# Substitutions in a minibinder against a thioredoxin-like protein

The target was a thioredoxin-like fold domain-containing protein from Burkholderiales.

Target sequence: MTTSALAARPAATLPVPASLPEYARAATARGEPLVVMVTLAGCAFCEVVRGHYLEPMLQRGEVVAVQLDMRDRRTPVQDWQGRPSTGYELARAWRVRVAPTLLFLDERGRELAERLEGMGVADFYGPYLEQRLAQARAQLRSRR

Starting minibinder sequence: DDEEDERRFERMMRFFRRFVEENFPDNPEARRQARQFRRLMRRVFDRLRERGVPSQELFEIMDRFAMALVRVLLQ

The predicted pose of the binder on its target:
Amino acid sequence: MTTSALAARPAATLPVPASLPEYARAATARGEPLVVMVTLAGCAFCEVVRGHYLEPMLQRGEVVAVQLDMRDRRTPVQDWQGRPSTGYELARAWRVRVAPTLLFLDERGRELAERLEGMGVADFYGPYLEQRLAQARAQLRSRR
Amino acid sequence: DDEEDERRFERMMRFFRRFVEENFPDNPEARRQARQFRRLMRRVFDRLRERGVPSQELFEIMDRFAMALVRVLLQ
């Protein structure tokens, strides 16, 4: 049983997007990628990524980030063609197989940097996140 | 425990070395600076552990420190 500090704080949250293109355009207007966190309920490392990295960065204005639950078949999310989709359908289309997965997207849903999957770099997650953000920002700048 | 913390720190250092190889393959100055950064990370880790900093707090500090050092390298 974990009587952790996680239980003593409000759970970290990111926006659930009604429209991916709208969030992506807003991010690109700022020279930022749209960071999409594909998440799963009950995933302990997802809470670490959301609570230790993404939510604080979002609050400080350092990222534009949204979340989608890969098992959610009901909540409508407008896809890149303007059609209703869900986190489940989008995760499958992106071939996401593990939570958490972070995607770094431009305004058309193209990946600007290599995605971060699962716990592959868990002991150095922050620096890899910083590098992916730097790479994505540089890609946006190079496209004018 | 101390052995587990040492193993985790060594994993962190392996990721740091790989990170530098991936992002600065043909940059001798960046490699030299990264070696200095690794020595600094080791000193900070040893000092914090010597002062009895609990494992969780120790690695939270090391993570923030590593993020700052990487920001310098990425400039």
């Amino acid at each position: 049983m974990t009587t952790s500090a996680l239980a003593a704080r409000p759970a970290a949250t990111l926006p659930v997007p009604a429209s991916l293109p709208e969030y992506a355009r807003a991010a690109t207007a700022r020279g930022e990628p749209l960071v999409v966190m594909v998440t799963l309920a009950g995933c302990a490392f997802c809470e670490v990524v959301r609570g230790h990295y993404l939510e604080p960065m979002l609050q400080r204005g350092e990222v534009v980030a949204v979340q989608l639950d890969m098992r959610d078949r009901r909540t409508p999310v407008q896809d890149w063609q303007g059609r209703p989709s869900t986190g489940y359908e989008l995760a499958r289309a992106w071939r996401v197989r593990v939570a958490p997965t972070l995607l770094f997207l431009d305004e058309r849903g193209r990946e600007l940097a290599e995605r971060l999957e699962g716990m592959g770099v868990a002991d150095f997650y922050g620096p890899y996140l910083e590098q992916r953000l730097a790479q994505a920002r540089a890609q946006l700048r190079s496209r004018r | 425990d101390d052995e587990e913390d040492e193993r985790r720190f060594e994993r962190m250092m392996r990721f740091f070395r790989r990170f530098v190889e991936e992002n600065f393959p043909d940059n001798p100055e960046a490699r030299r600076q990264a070696r200095q950064f690794r020595r600094l990370m080791r000193r900070v880790f040893d000092r914090l552990r010597e002062r009895g900093v609990p494992s969780q707090e120790l690695f939270e500090i090391m993570d923030r420190f590593a993020m700052a050092l990487v920001r310098v390298l990425l400039q």

All structures and outcomes here were computed rather than measured, so real binding may differ.

## Trial 1: F16I/R71K

The F16I/R71K variant was predicted to bind far more loosely than the starting design, which remained the running best. Binder Phe16, on helix 1, had rested against target Phe124, while Arg71, on helix 3, had formed a salt bridge with target Glu130. The variant could not be placed reliably, leaving its contacts unknown.

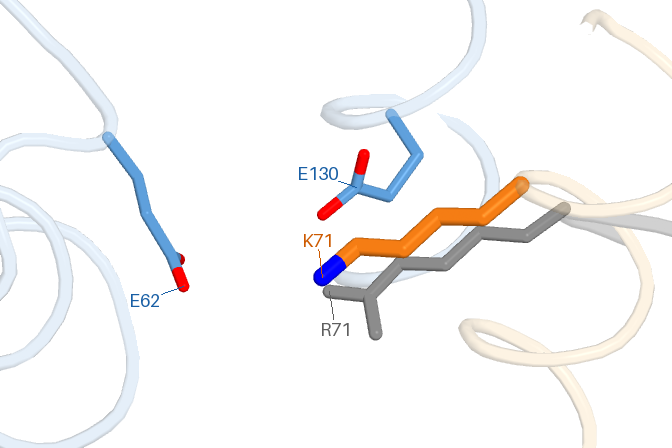
R71K near target Glu62 and Glu130, with the old side chain gray, the new one orange and target residues blue. Only one of the repeated predictions is pictured each time, with dashes for its possible hydrogen bonds; the description keeps to bonds found in a majority of the models.

## Trial 2: A66K/R71Q

With A66K/R71Q, the binder was expected to hold the target much less firmly, and its placement was uncertain. Binder Ala66 had sat against target Phe124, where a long, charged lysine may fit poorly. Neutral glutamine also could not reproduce the salt bridge to target Glu130.

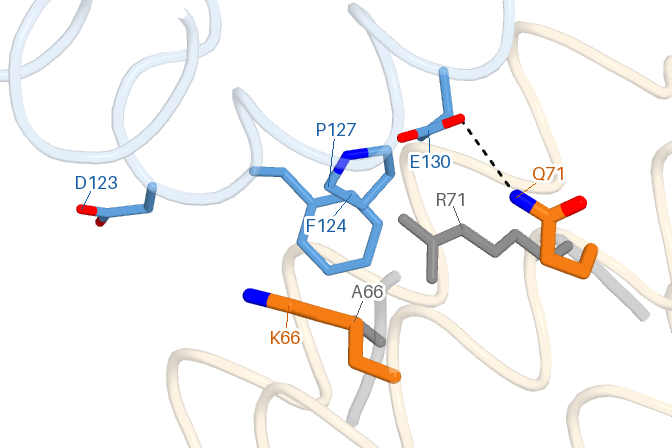
A66K/R71Q near target Phe124, Pro127 and Glu130.

## Trial 3: R8F/E22F

Against the running best, R8F/E22F was predicted to be far weaker. Binder Arg8 had paired with target Asp123, and binder Glu22 had hydrogen-bonded to target Tyr128. No dependable complex emerged, but phenylalanine side chains could have supplied neither polar interaction.

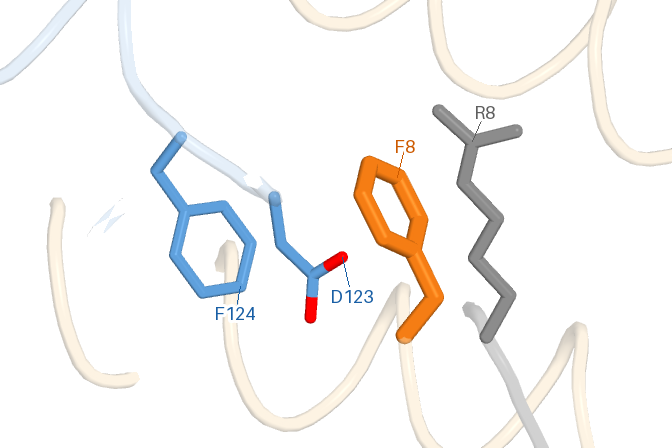
R8F near target Asp123 and Phe124.

## Trial 4: R11E/V70A

The computed verdict on R11E/V70A was roughly neutral, and the pair was not kept. Binder Glu11 replaced a salt bridge to target Asp123 with a like charge, while Ala70 preserved valine's contact with target Pro127. Binder Phe15 lost touch with target Asp123, but binder Phe19 reached target Pro127 and binder Asp63 gained a hydrogen bond to target His52, perhaps compensating.

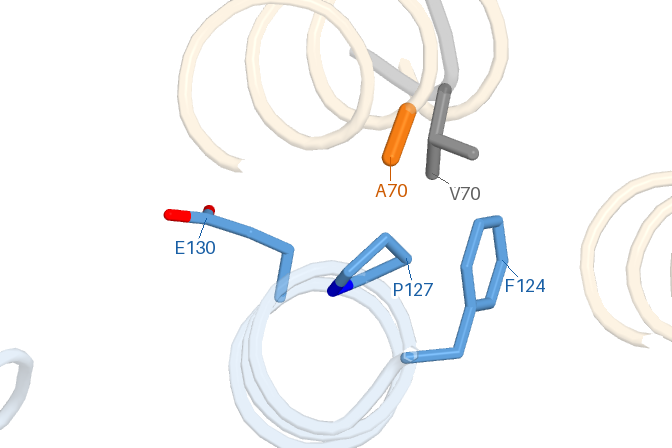
V70A near target Phe124, Pro127 and Glu130.

## Trial 5: F15W/F19E

For predicted binding, F15W/F19E was strongly detrimental. Binder Phe15 and Phe19 had both touched target Phe124. Trp15 instead met target Pro127 and Tyr128, hydrogen-bonding to the latter, and Glu19 only grazed target Gln131. Binder Phe16 also lost target Phe124, suggesting that the aromatic cluster around that ring had come apart.

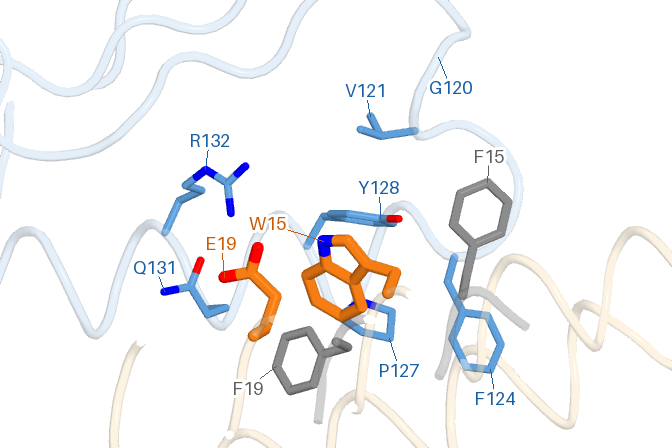
F15W/F19E near target Phe124, Pro127, Tyr128 and Gln131.

## Trial 6: M12V/M67L

The M12V/M67L variant was modelled as binding far more loosely, with no trustworthy placement. Binder Met12 had touched target Phe124, and binder Met67 had spanned target Tyr53, Gly126, Pro127 and Glu130. Both replacements were hydrophobic, but their shorter, branched side chains may have lacked methionine's reach and flexibility.

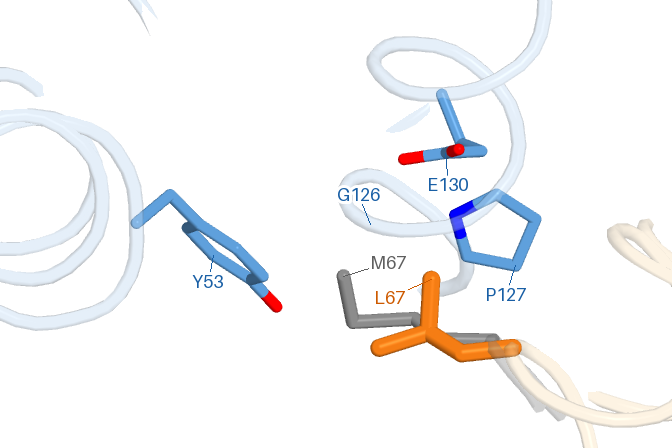
M67L near target Tyr53, Gly126, Pro127 and Glu130.

## Trial 7: R11K/F15E

With R11K/F15E, the predicted hold on the target was much less firm, and the new contacts could not be established. Lysine preserved the charge that had paired with target Asp123. Glutamate, however, put an acid where binder Phe15 had met target Val121, Asp123 and Phe124, probably an unwelcoming mix of nonpolar and negative surface.

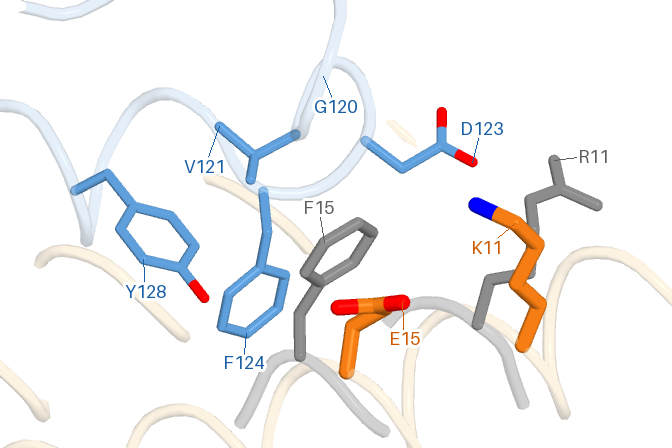
R11K/F15E near target Val121, Asp123 and Phe124.

## Trial 8: R8D/R11I

Compared with the running best, R8D/R11I gave far weaker computed binding and no reliable complex. Both binder arginines had formed salt bridges with target Asp123. Removing both positive charges and adding an acid plausibly turned attraction into repulsion.

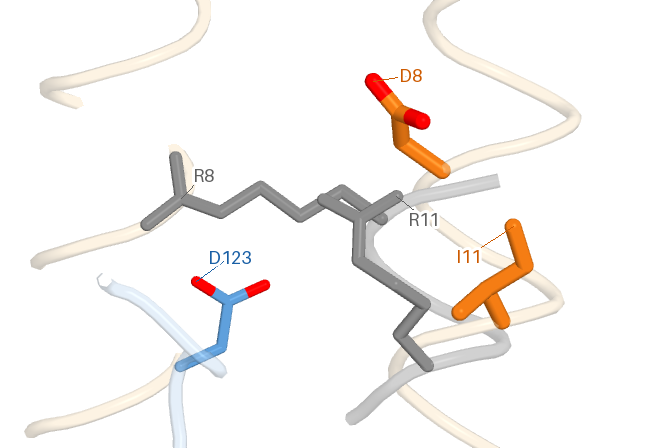
R8D/R11I near target Asp123.

## Trial 9: A66W/V70L

The prediction for A66W/V70L was a large loss. Binder Ala66 and Val70 had nestled against target Phe124 and Pro127, respectively. Larger side chains may have held helix 3 away from the target, although the modelled arrangement was too uncertain to show this.

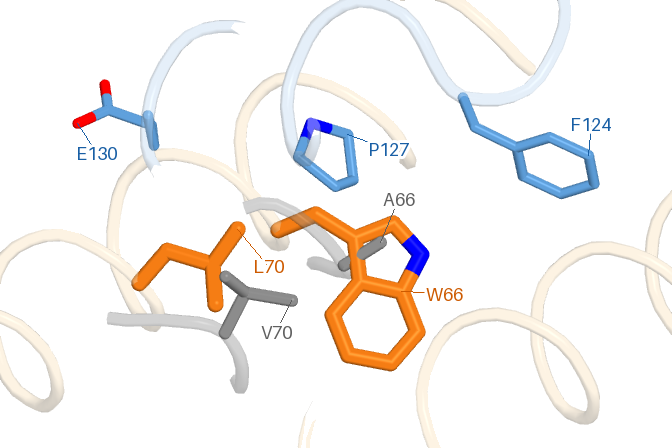
A66W/V70L near target Phe124, Pro127 and Glu130.

## Trial 10: M12N/R71K

As far as computed binding went, M12N/R71K was very detrimental, leaving the binder's position unresolved. Polar asparagine probably replaced binder Met12 poorly against target Phe124. Lysine kept the charge that had faced target Glu130, but, as in trial 1, its own effect could not be separated.

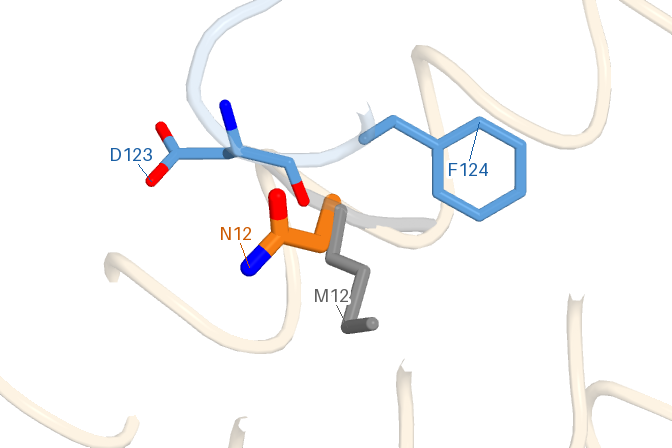
M12N laid onto the earlier design's pose, near target Asp123 and Phe124.

## Trial 11: M12K/M67L

The M12K/M67L variant was expected to bind much more loosely and could not be positioned with confidence. Lysine introduced charge where methionine had met target Phe124, and leucine shortened the side chain facing target Tyr53 and Pro127. Either could have caused the loss.

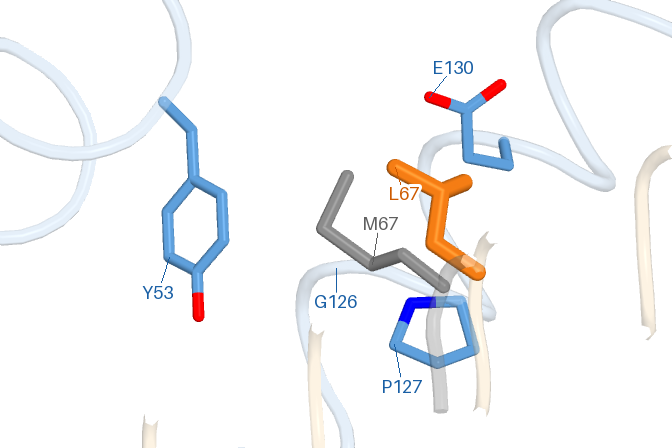
M67L laid onto the earlier design's pose, near target Tyr53, Pro127 and Glu130.

## Trial 12: F15N/V70L

With F15N/V70L, the modelled binder held the target far less firmly, in no well-defined orientation. Asparagine may have been costly to bury where binder Phe15 had met target Val121 and Phe124, and leucine may have crowded target Pro127.

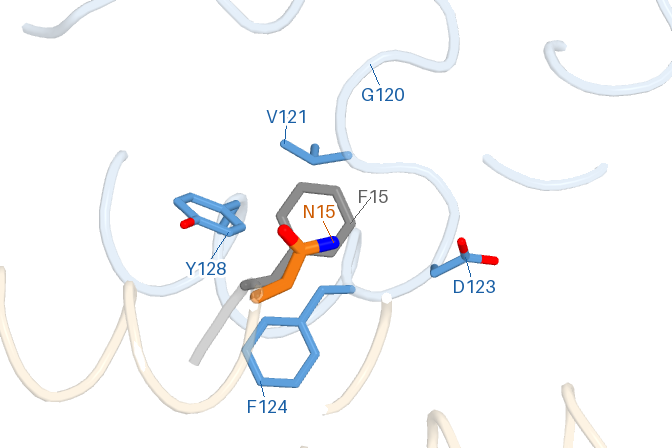
F15N near target Val121, Asp123 and Phe124.

## Trial 13: N27D/M67R

Against the running best, N27D/M67R was predicted to be far stronger, and both substitutions were carried forward. Binder Arg67 kept methionine's contacts with target Tyr53, Gly126, Pro127 and Glu130 and added a salt bridge to that glutamate, despite lying near positively charged target Arg60. Binder Arg11 gained packing against target Asp123, and binder Val70 replaced Ala66 against target Phe124.

Arginine's long stem and charged tip offered a likely explanation, since binder loop position 27 had no steady target contact before or after. Neither substitution was tested alone, however.

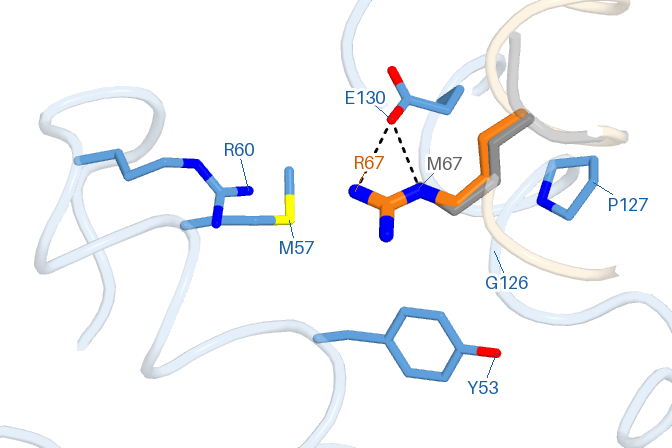
M67R near target Tyr53, Arg60, Pro127 and Glu130.

## Trial 14: E60Q/R67K

The computed verdict on E60Q/R67K was a large loss against the new running best. Binder Lys67 touched target Gly126 and Pro127 but lost Tyr53 and the Glu130 salt bridge, suggesting that positive charge alone was insufficient. Binder Gln60 also only brushed target His52, against which glutamate had rested.

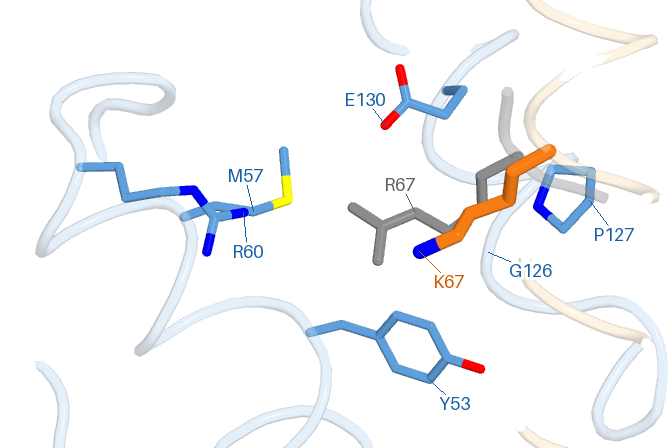
R67K near target Tyr53, Gly126, Pro127 and Glu130.

## Trial 15: E60K/D63Y

For expected binding, E60K/D63Y was highly detrimental, and no credible complex emerged. Binder Glu60 had touched target His52, and binder Asp63 had hydrogen-bonded to target Tyr53. The charge reversal, the bulky new ring or both may have disrupted this patch.

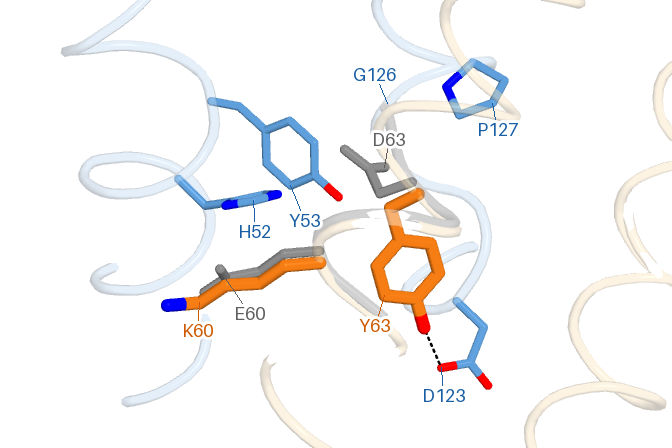
E60K/D63Y near target His52 and Tyr53.

## Trial 16: F16I/E22D

The F16I/E22D variant was predicted to bind far more loosely. Binder Ile16 lost phenylalanine's contact with target Phe124, and Asp22 lost glutamate's hydrogen bond to target Tyr128, perhaps because both were too short. Binder Phe15 also shifted from target Val121 and Asp123 to Pro127 and Tyr128.

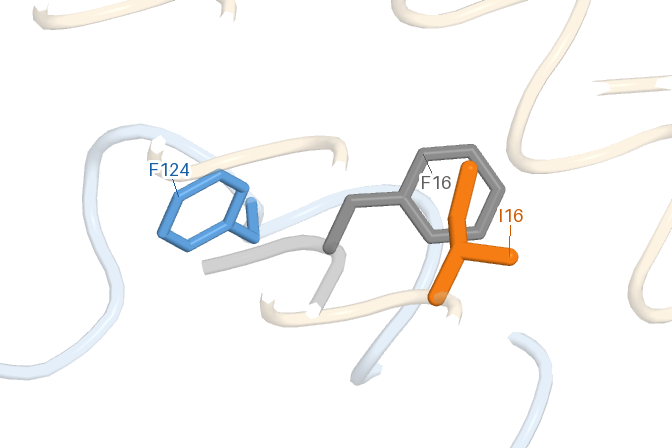
F16I near target Phe124.

## Trial 17: F15A/F65L

With F15A/F65L, the binder was predicted to hold the target more firmly, and it became the running best. Binder Ala15 still touched target Asp123 and Phe124 but gave up Gly120 and Val121, while binder position 65 had no steady target contact either way. Binder Ala66 regained target Phe124, whereas binder Arg8 lost its salt bridge and binder Glu60 left target His52. These contacts did not readily explain the gain; the smaller side chains may have let the helices settle differently.

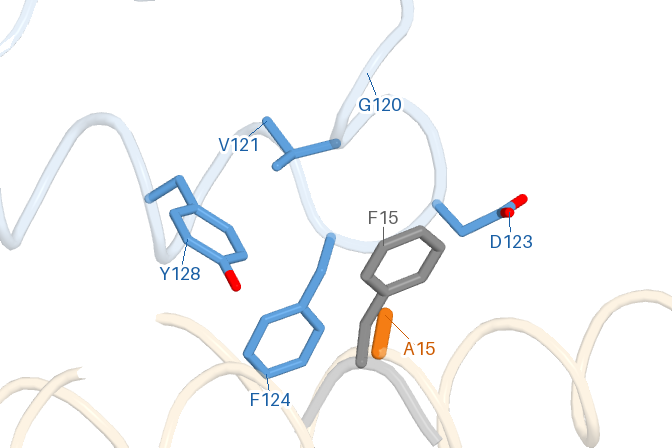
F15A near target Gly120, Val121, Asp123 and Phe124.

## Trial 18: L65F/A66T

Relative to the running best, L65F/A66T was computed to be far weaker. The restored binder Phe65 made no steady target contact, and Thr66 still touched target Phe124. Binder Ala15 lost target Asp123, however, and binder Asn23 lost its hydrogen bond to target Gln131. Added bulk at either position may have nudged helix 1.

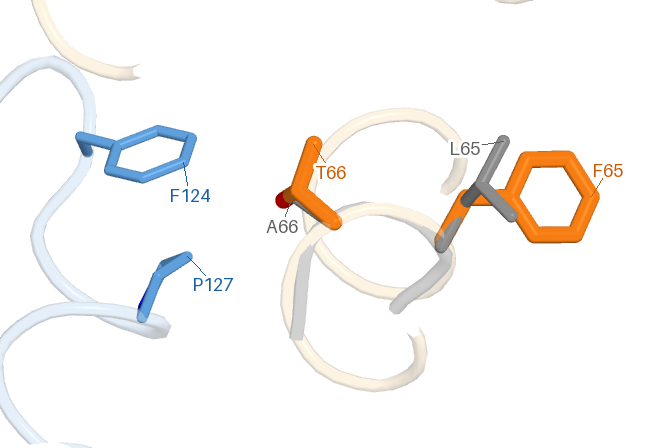
L65F/A66T, shown with target Phe124 and Pro127.

## Trial 19: R71E/L74M

The predicted verdict on R71E/L74M was a loss. Binder Met74 kept leucine's contact with target Gln131 and also reached Ala134, but binder Glu71 gave up the salt bridge to target Glu130. The lost charge pairing probably outweighed the extra packing.

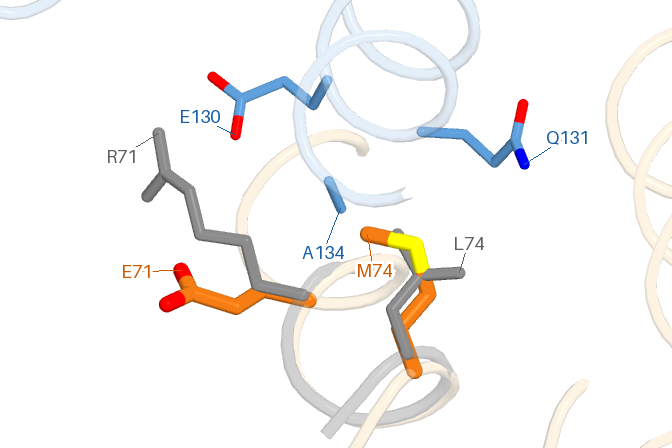
R71E/L74M near target Glu130, Gln131 and Ala134.

## What this target wants from a binder

The best design came from trial 17. It carried F15A/N27D/F65L/M67R and was predicted to bind far better than the start, with a confidently modelled interface.

Final sequence: DDEEDERRFERMMRAFRRFVEENFPDDPEARRQARQFRRLMRRVFDRLRERGVPSQELFEIMDRLARALVRVLLQ

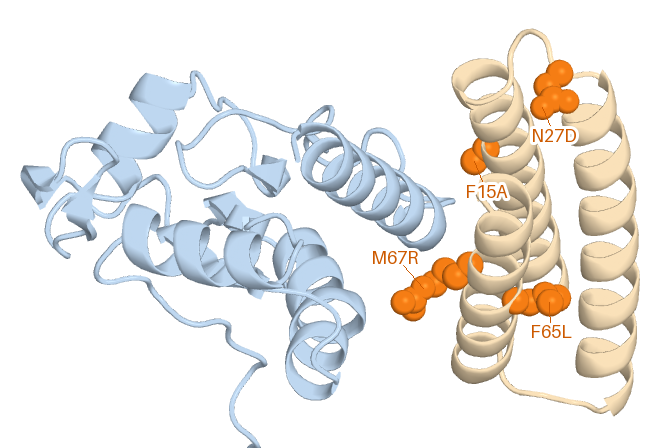
The final complex, with the target pale blue, the binder pale orange and the F15A/N27D/F65L/M67R side chains as orange spheres.

Because substitutions always came in pairs, the preferences of single positions remained inferences. The predictions favored a nonpolar surround for target Phe124, built from binder Met12, Phe16 and Phe19, with small residues at 66 and 70. Binder position 15 accommodated alanine or phenylalanine, whereas variants with tryptophan, glutamate or asparagine there fared much worse.

Around this core, the predictions favored binder Arg67 and Arg71 facing target Glu130, and hydrogen bonds from binder Glu22, Asn23 and Asp63 to target Tyr128, Gln131 and Tyr53, respectively. Either salt bridge to target Asp123, from binder Arg8 or Arg11, could be lost in some settings, but replacing both arginines fared poorly.

The predictions argued against polar residues beside target Phe124, extra bulk at binder positions 66 and 70, and an acid at 71. They also counselled caution with seemingly conservative substitutions that shortened binder side chains at 12, 16, 22, 67 or 71.